# Fitting a nanobody to a carboxymuconolactone decarboxylase protein

How does a binder cover small hydrophobic side chains while satisfying the histidines, charges and backbone groups among them? A largely helical site on a bacterial carboxymuconolactone decarboxylase protein poses this problem, since burying a polar group costs it its hydrogen bonds to water. All structures and binding outcomes here are computational estimates, and none has been measured.

Target sequence: MNAERYERGARMLAAVDGVAGLEVVETLAKSFPDFARYVVEFPFGDIYTREGLGLRERELATVAALCALGNALSQLRVHVHAALHVGCKPGEVVEVVMQMAVYAGFPAALNGLSVVREVFAETGIQLPLD

Starting nanobody: QVQLQESGGGLVQPGSSLRLSCAASGFTFEYFAMHWVRQAPGKGPEWVSSIAITNNYSNYATSVKGRFSISRDNPSKTLYLQMNSLRPEDSAVYYCAREGSTYKRPREGNFEYRGQGTQVTVSS

Numbering is sequential along each chain. Positions always refer to the binder, while names such as H85 belong to the target unless marked otherwise. Each candidate is made from, and compared with, the best design so far, called the incumbent.

## CDR3 and the target's histidines

The first candidate substitutes T to S at position 54, E to S at position 99 and T to L at position 102. The glutamate hydrogen-bonds to H85, position 54 grazes V86 and G87, and position 102 has no lasting contact. Were the binder to take on all three, the predicted result would be a large loss of binding. No reliable bound arrangement emerges. Losing the histidine's partner is a plausible cause, though not an isolated one.

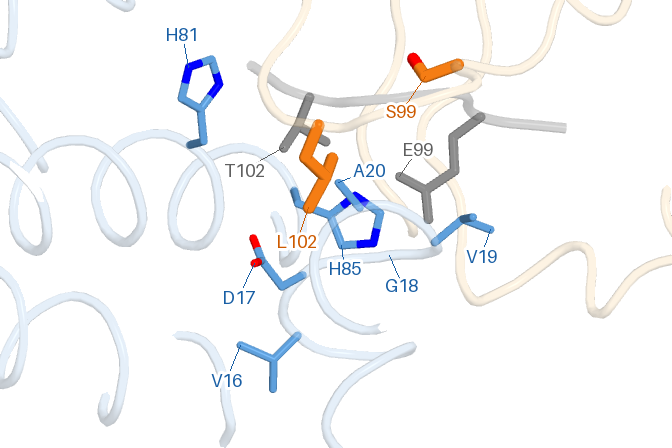
T to L at position 102 and E to S at position 99 near V19, H81 and H85, with old side chains gray, new ones orange and target residues blue. Only one of the repeated predictions is pictured each time, with dashes for its possible hydrogen bonds; the text counts only contacts that most of the models share.

Next comes Y to W at position 103, where the tyrosine rests against A20 and H81. Relative to the incumbent, this strengthens the predicted association, and the tryptophan is carried forward. It keeps both contacts, reaches V78 and hydrogen-bonds to the backbone of D17. The larger ring probably fills this recess better while offering a polar NH.

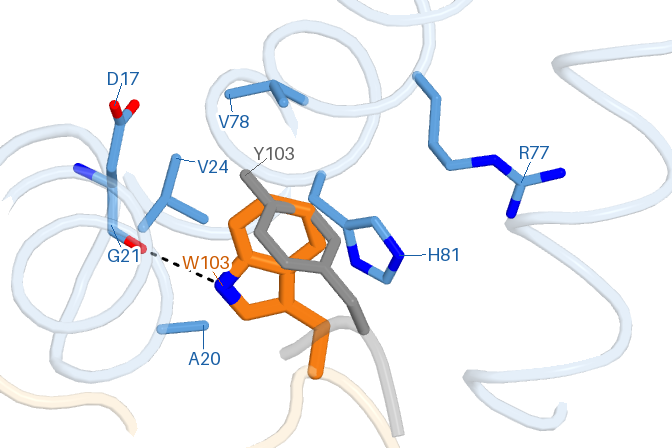
Y to W at position 103 among target D17, A20, V78 and H81.

Another candidate combines F to Y at position 32, E to Q at position 99 and W to N at position 103. The first two old residues touch V19, the glutamate also bonds to H85, and the tryptophan contacts D17, A20, V78 and H81. The computed verdict is strongly unfavorable. Tyrosine keeps V19, glutamine keeps only H85, and asparagine bonds to D17 and touches H81. The lost nonpolar contacts suggest that hydrogen bonds alone are insufficient here.

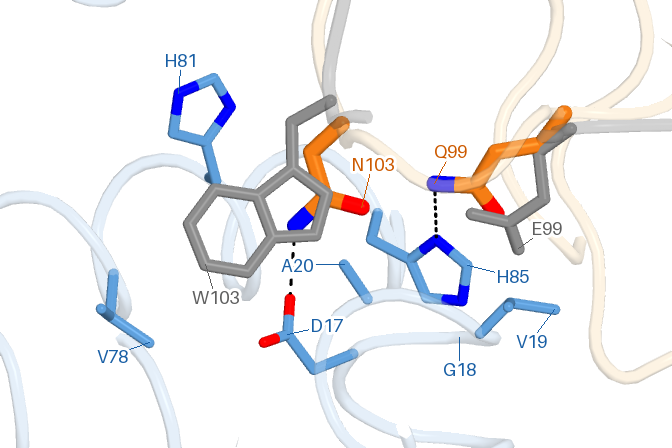
W to N at position 103 and E to Q at position 99 near target D17, H81 and H85.

Consider E to I at position 99 with G to I at position 100. The glutamate engages V19 and H85, while the glycine skims V19 and A20. Adopting both would be expected to cost a great deal of binding. The binder's placement becomes uncertain. Isoleucine's side chain cannot hydrogen-bond, and two branched residues may also strain the loop.

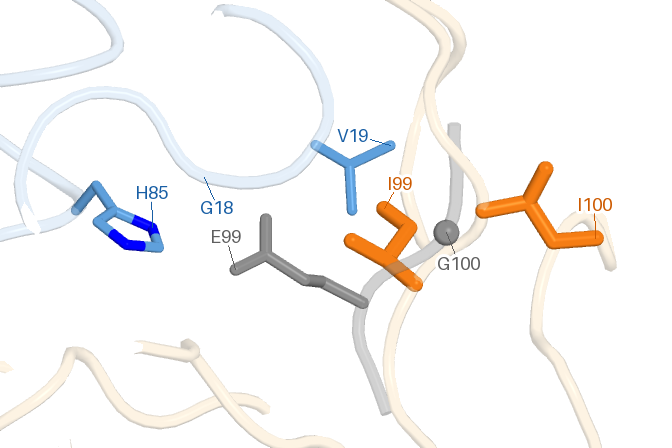
E to I at position 99 and G to I at position 100 beside target G18, V19 and H85.

N to S at position 56 and E to N at position 99 replace residues that contact, respectively, G87 and the V19 and H85 pair. Together they greatly weaken the modelled association. With no dependable complex to inspect, one guess is that asparagine lacks the reach or charge that suits H85.

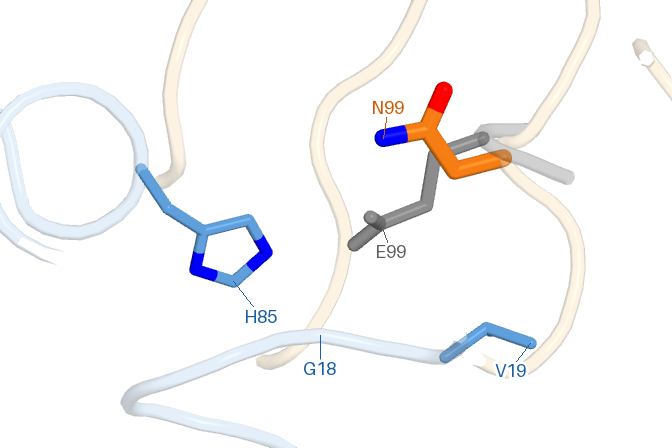
E to N at position 99, overlaid on the incumbent's pose near target G18, V19 and H85.

## CDR2 and its neighbors

The next candidate carries Y to E at position 31, Y to N at position 57 and R to K at position 105. The first tyrosine touches R11 and A15, and its backbone bonds to H85. The second covers G87, P90 and I125, and the arginine meets T123 and G124. The predicted verdict is strongly unfavorable. New contacts cannot be trusted, but removing two rings plausibly sacrifices much packing surface.

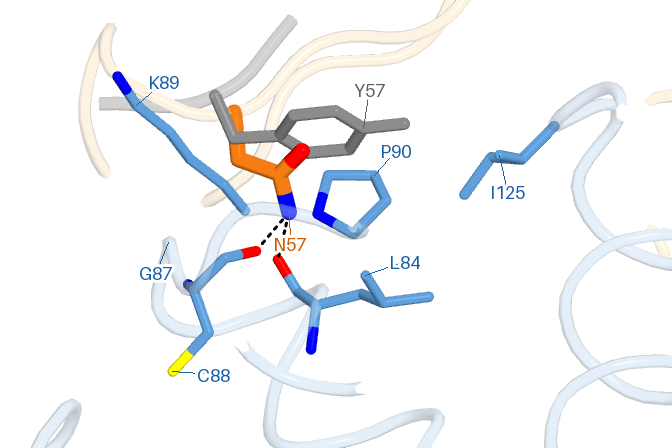
Y to N at position 57 near target L84, G87, P90 and I125.

Y to R at position 57 changes only the ring lying over G87, P90 and I125. Were the binder to adopt it, predicted binding would fall sharply. No convincing pose remains. A flexible, charged side chain seems a poor match for this largely nonpolar patch.

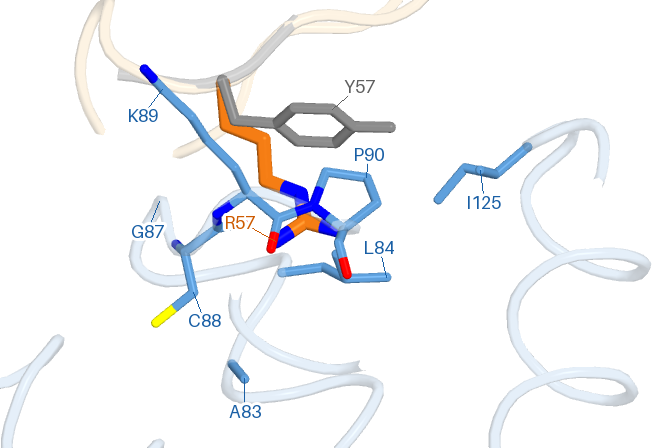
Y to R at position 57, overlaid on the incumbent's pose near target G87, K89, P90 and I125.

Now take F to E at position 32, which touches V19, and A to Y at position 52, which brushes L84, H85 and G87. Relative to the incumbent, the pair weakens the computed association. Glutamate retains V19 and tyrosine presses against L84 and H85. Elsewhere, position 99 loses its H85 bond, position 57 loses G87, and position 103 trades V78 for R77. The added bulk may displace neighboring contacts.

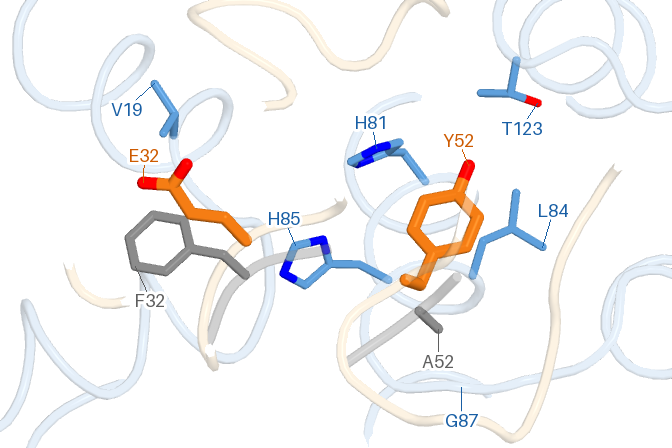
A to Y at position 52 and F to E at position 32 near target V19, L84 and H85.

N to G at position 56 accompanies W to Y at position 103. The asparagine lies against G87, and the tryptophan contacts D17, A20, V78 and H81. Here the modelled verdict is heavily unfavorable. Glycine only grazes G87 and K89, while tyrosine gives up D17 and V78. This reverses the earlier gain, and glycine may add a penalty by loosening CDR2.

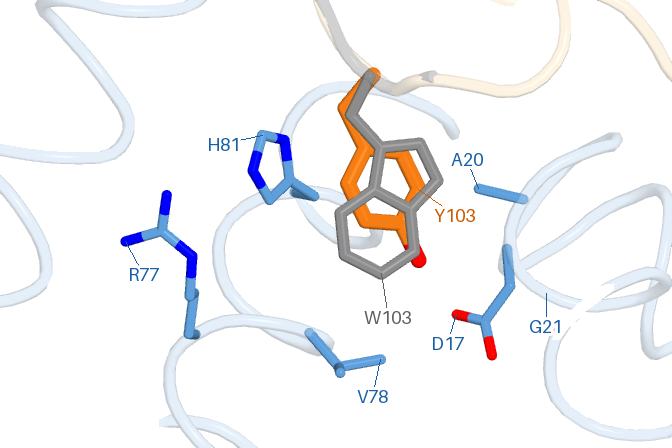
W to Y at position 103 among target D17, A20, V78 and H81.

## The target's N-terminal helices

S to F at position 101 replaces a serine in light contact with V19, A20 and E23. Making this substitution would bring a large predicted loss. The complex has no well-defined geometry, perhaps because there is too little room for the ring.

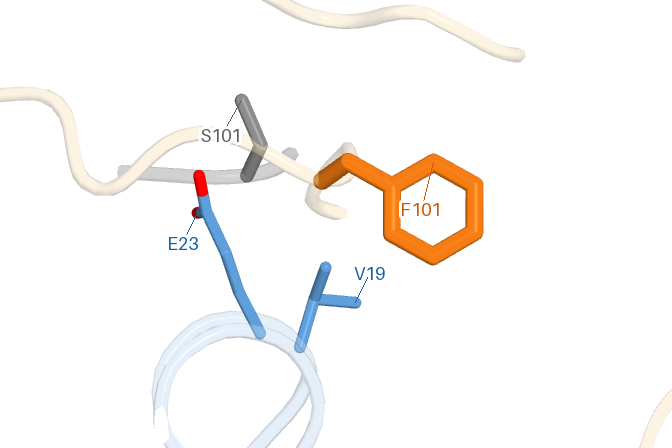
S to F at position 101 beside target V19 and E23.

The following candidate has Y to L at position 31, N to Q at position 59 and G to L at position 100. Beforehand, the tyrosine contacts R11, A15 and H85, the asparagine bonds to the G124 backbone, and the glycine skims V19 and A20. The set greatly weakens the predicted association. Position 31 keeps R11 and A15 but loses H85, glutamine bonds to the T123 backbone, and position 100 still makes little contact. The binder's T102 gains D17, H81 and H85 as its K104 loses E122. CDR3 may be rearranging, but these contacts do not clearly explain the loss.

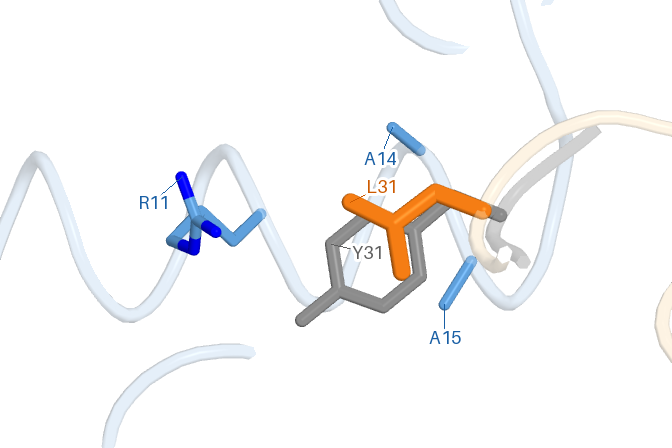
Y to L at position 31 beside target R11, A14 and A15.

Y to I at position 31 comes with A to M at position 33. The tyrosine contacts R11, A15 and H85, while the alanine scarcely reaches H85. Looking at this pair, the computed verdict is strongly favorable, and both enter the incumbent. Isoleucine touches A15 and methionine lies against H85. Position 57 also picks up L84, and position 99 bonds to the V19 backbone. Methionine may fill a gap beside the histidine, although neither substitution is tested alone.

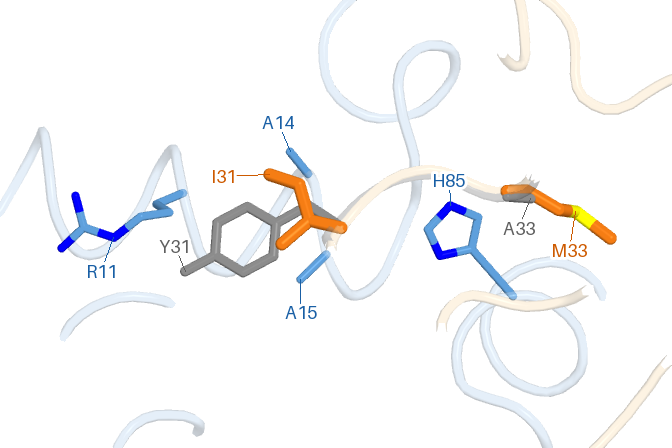
Y to I at position 31 and A to M at position 33 near target R11, A15 and H85.

Next are I to N at position 31, which rests on A15, and T to P at position 54, which brushes V86 and G87. Were the binder to take on both, a large loss of binding would be expected. No trustworthy pose results. Asparagine may suit the alanine poorly, or proline may distort CDR2.

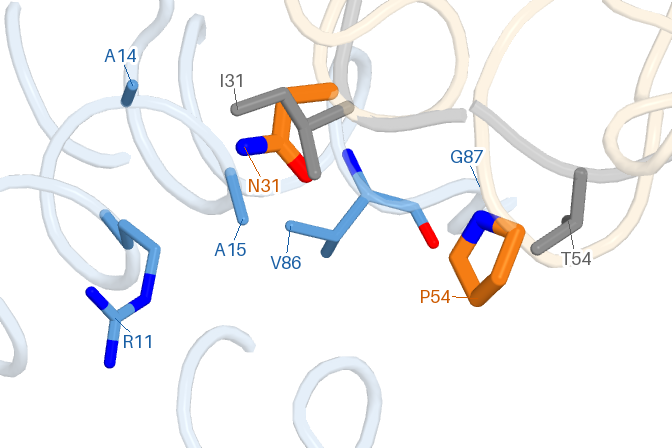
I to N at position 31 and T to P at position 54 near target A15, V86 and G87.

## The target's C-terminal segment and the surface around H85

P to V at position 106 alters a residue with no persistent target contact. Relative to the incumbent, it weakens the modelled association. Valine grazes E122, but the binder's K104 and R105 lose their interactions with that residue, and its W103 loses the D17 bond. Proline probably helps by holding CDR3 in shape.

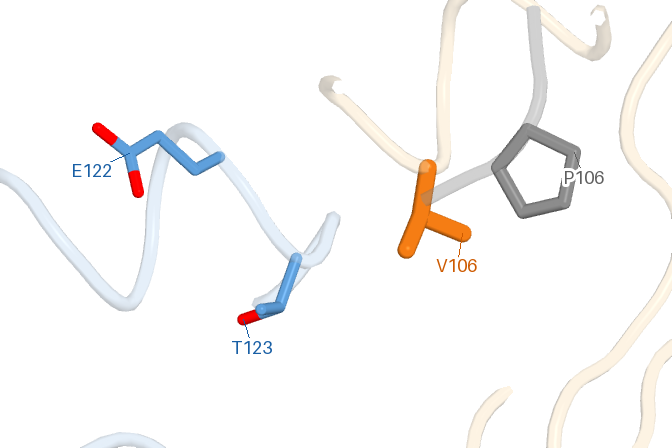
P to V at position 106 near target E122 and T123, with the old binder overlaid on the new pose.

Another combination is A to H at position 52, Y to M at position 57 and S to R at position 101. The alanine skims L84 through G87, the tyrosine covers L84, G87, P90 and I125, and the serine touches E23. The predicted verdict is strongly unfavorable. The binding mode is unresolved, and either crowding at the two small positions or the missing tyrosine ring could be responsible.

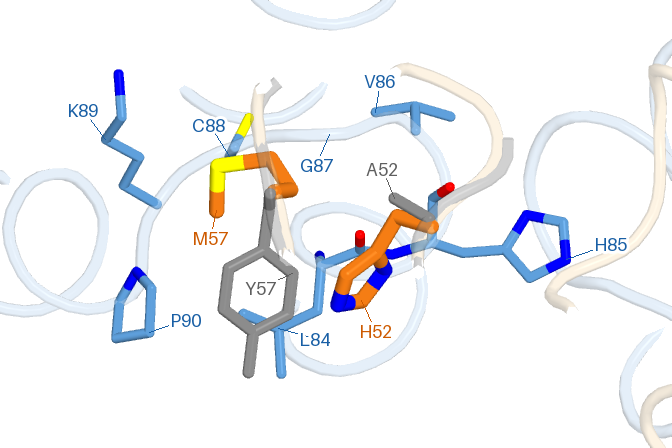
Y to M at position 57 and A to H at position 52, overlaid on the incumbent's pose near target L84, H85, G87 and P90.

A to E at position 52 changes just the alanine beside L84 through G87. On its own, it would produce a large computed loss of binding. The binder cannot be placed with confidence. As with tyrosine and histidine here, extra size is a likely problem, and burying a charge could compound it.

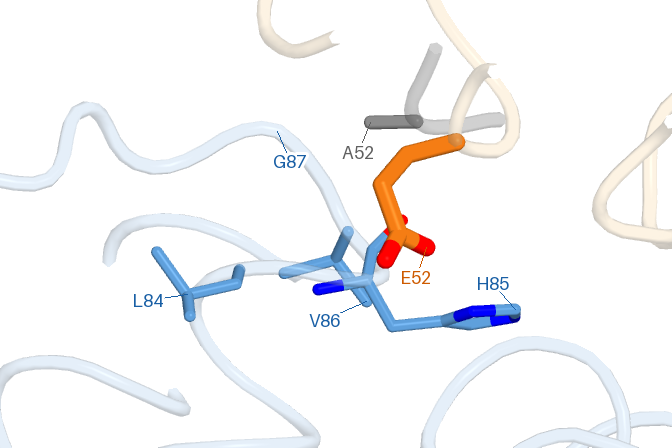
A to E at position 52 beside target L84, H85, V86 and G87.

I to H at position 53 joins T to M at position 102 and W to L at position 103. The isoleucine touches A15, H85 and V86 and shares a backbone hydrogen bond with H85. The threonine brushes A20, and the tryptophan contacts D17, A20, V78 and H81. These substitutions greatly weaken the predicted association. No credible complex emerges, plausibly because two well-packed side chains are replaced at once.

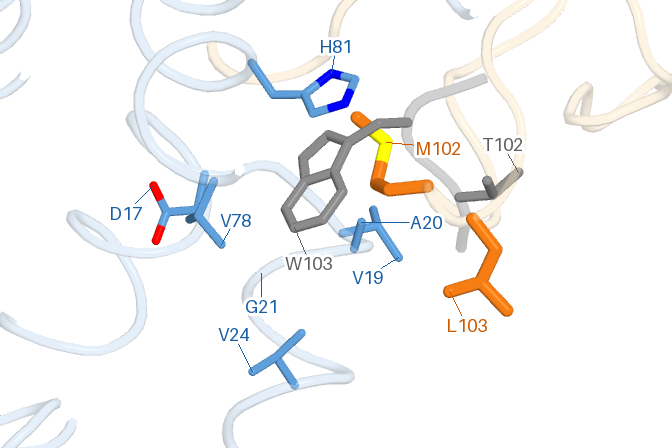
W to L at position 103 and T to M at position 102, overlaid on the incumbent's pose near target D17, A20, V78 and H81.

Now consider T to D at position 28, Y to F at position 57 and R to P at position 105. The threonine has no stable contact, and the tyrosine covers L84, G87, P90 and I125. The arginine touches T123 and G124 and shares a backbone bond with E122. The computed verdict is favorable, and all three are kept. Aspartate forms a salt bridge with R11, phenylalanine preserves the ring's contacts, and proline only skims E122 and T123. The new charge pair or a stiffer loop may outweigh the lost contacts, but their effects cannot be separated.

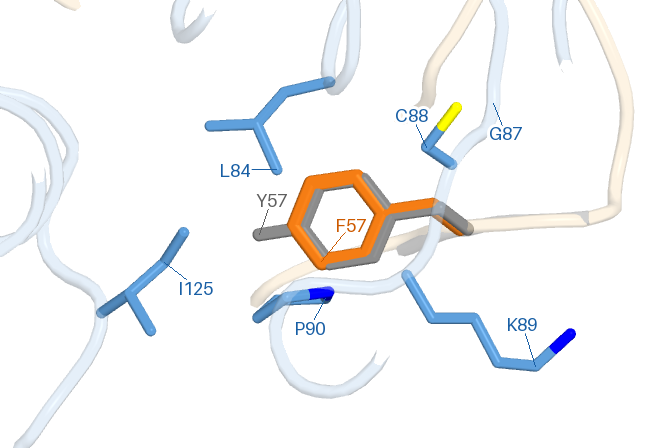
Y to F at position 57 against target L84, G87, P90 and I125.

## The whole interface

That candidate is the best overall, with predicted binding far stronger than at the start. It differs from the starting binder in its D28, I31, M33, F57, W103 and P105.

Final nanobody: QVQLQESGGGLVQPGSSLRLSCAASGFDFEIFMMHWVRQAPGKGPEWVSSIAITNNFSNYATSVKGRFSISRDNPSKTLYLQMNSLRPEDSAVYYCAREGSTWKPPREGNFEYRGQGTQVTVSS

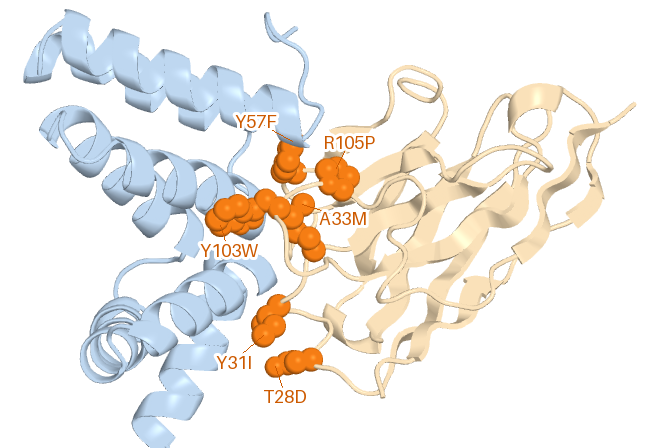
The final complex, with the target pale blue, the binder pale orange and side chains that differ from the start as orange spheres.

The predictions favor surrounding the target's H85 with a hydrogen-bonding glutamate at position 99 and hydrophobic side chains at positions 33 and 53, the latter also pairing with its backbone. Every candidate that replaces the glutamate fares much worse, though each carries other substitutions too.

They also favor aromatic rings at two positions. Tryptophan at position 103 covers A20 and H81, although its D17 and V78 contacts do not persist in the final model. Phenylalanine or tyrosine at position 57 covers L84, G87, P90 and I125. Around these, the favored design places nonpolar residues at positions 31 and 32 against A15 and V19, acids at positions 28 and 30 against R11, and asparagine at position 59 against the backbone of T123 and G124.

The predictions argue against bulk at positions 52 and 101, arginine at position 57 and replacing the proline at position 106. Less directly, they also discourage enlarging the glycine at position 100. On this target, a residue that makes little contact may still be needed for its small size or for the shape it gives a loop.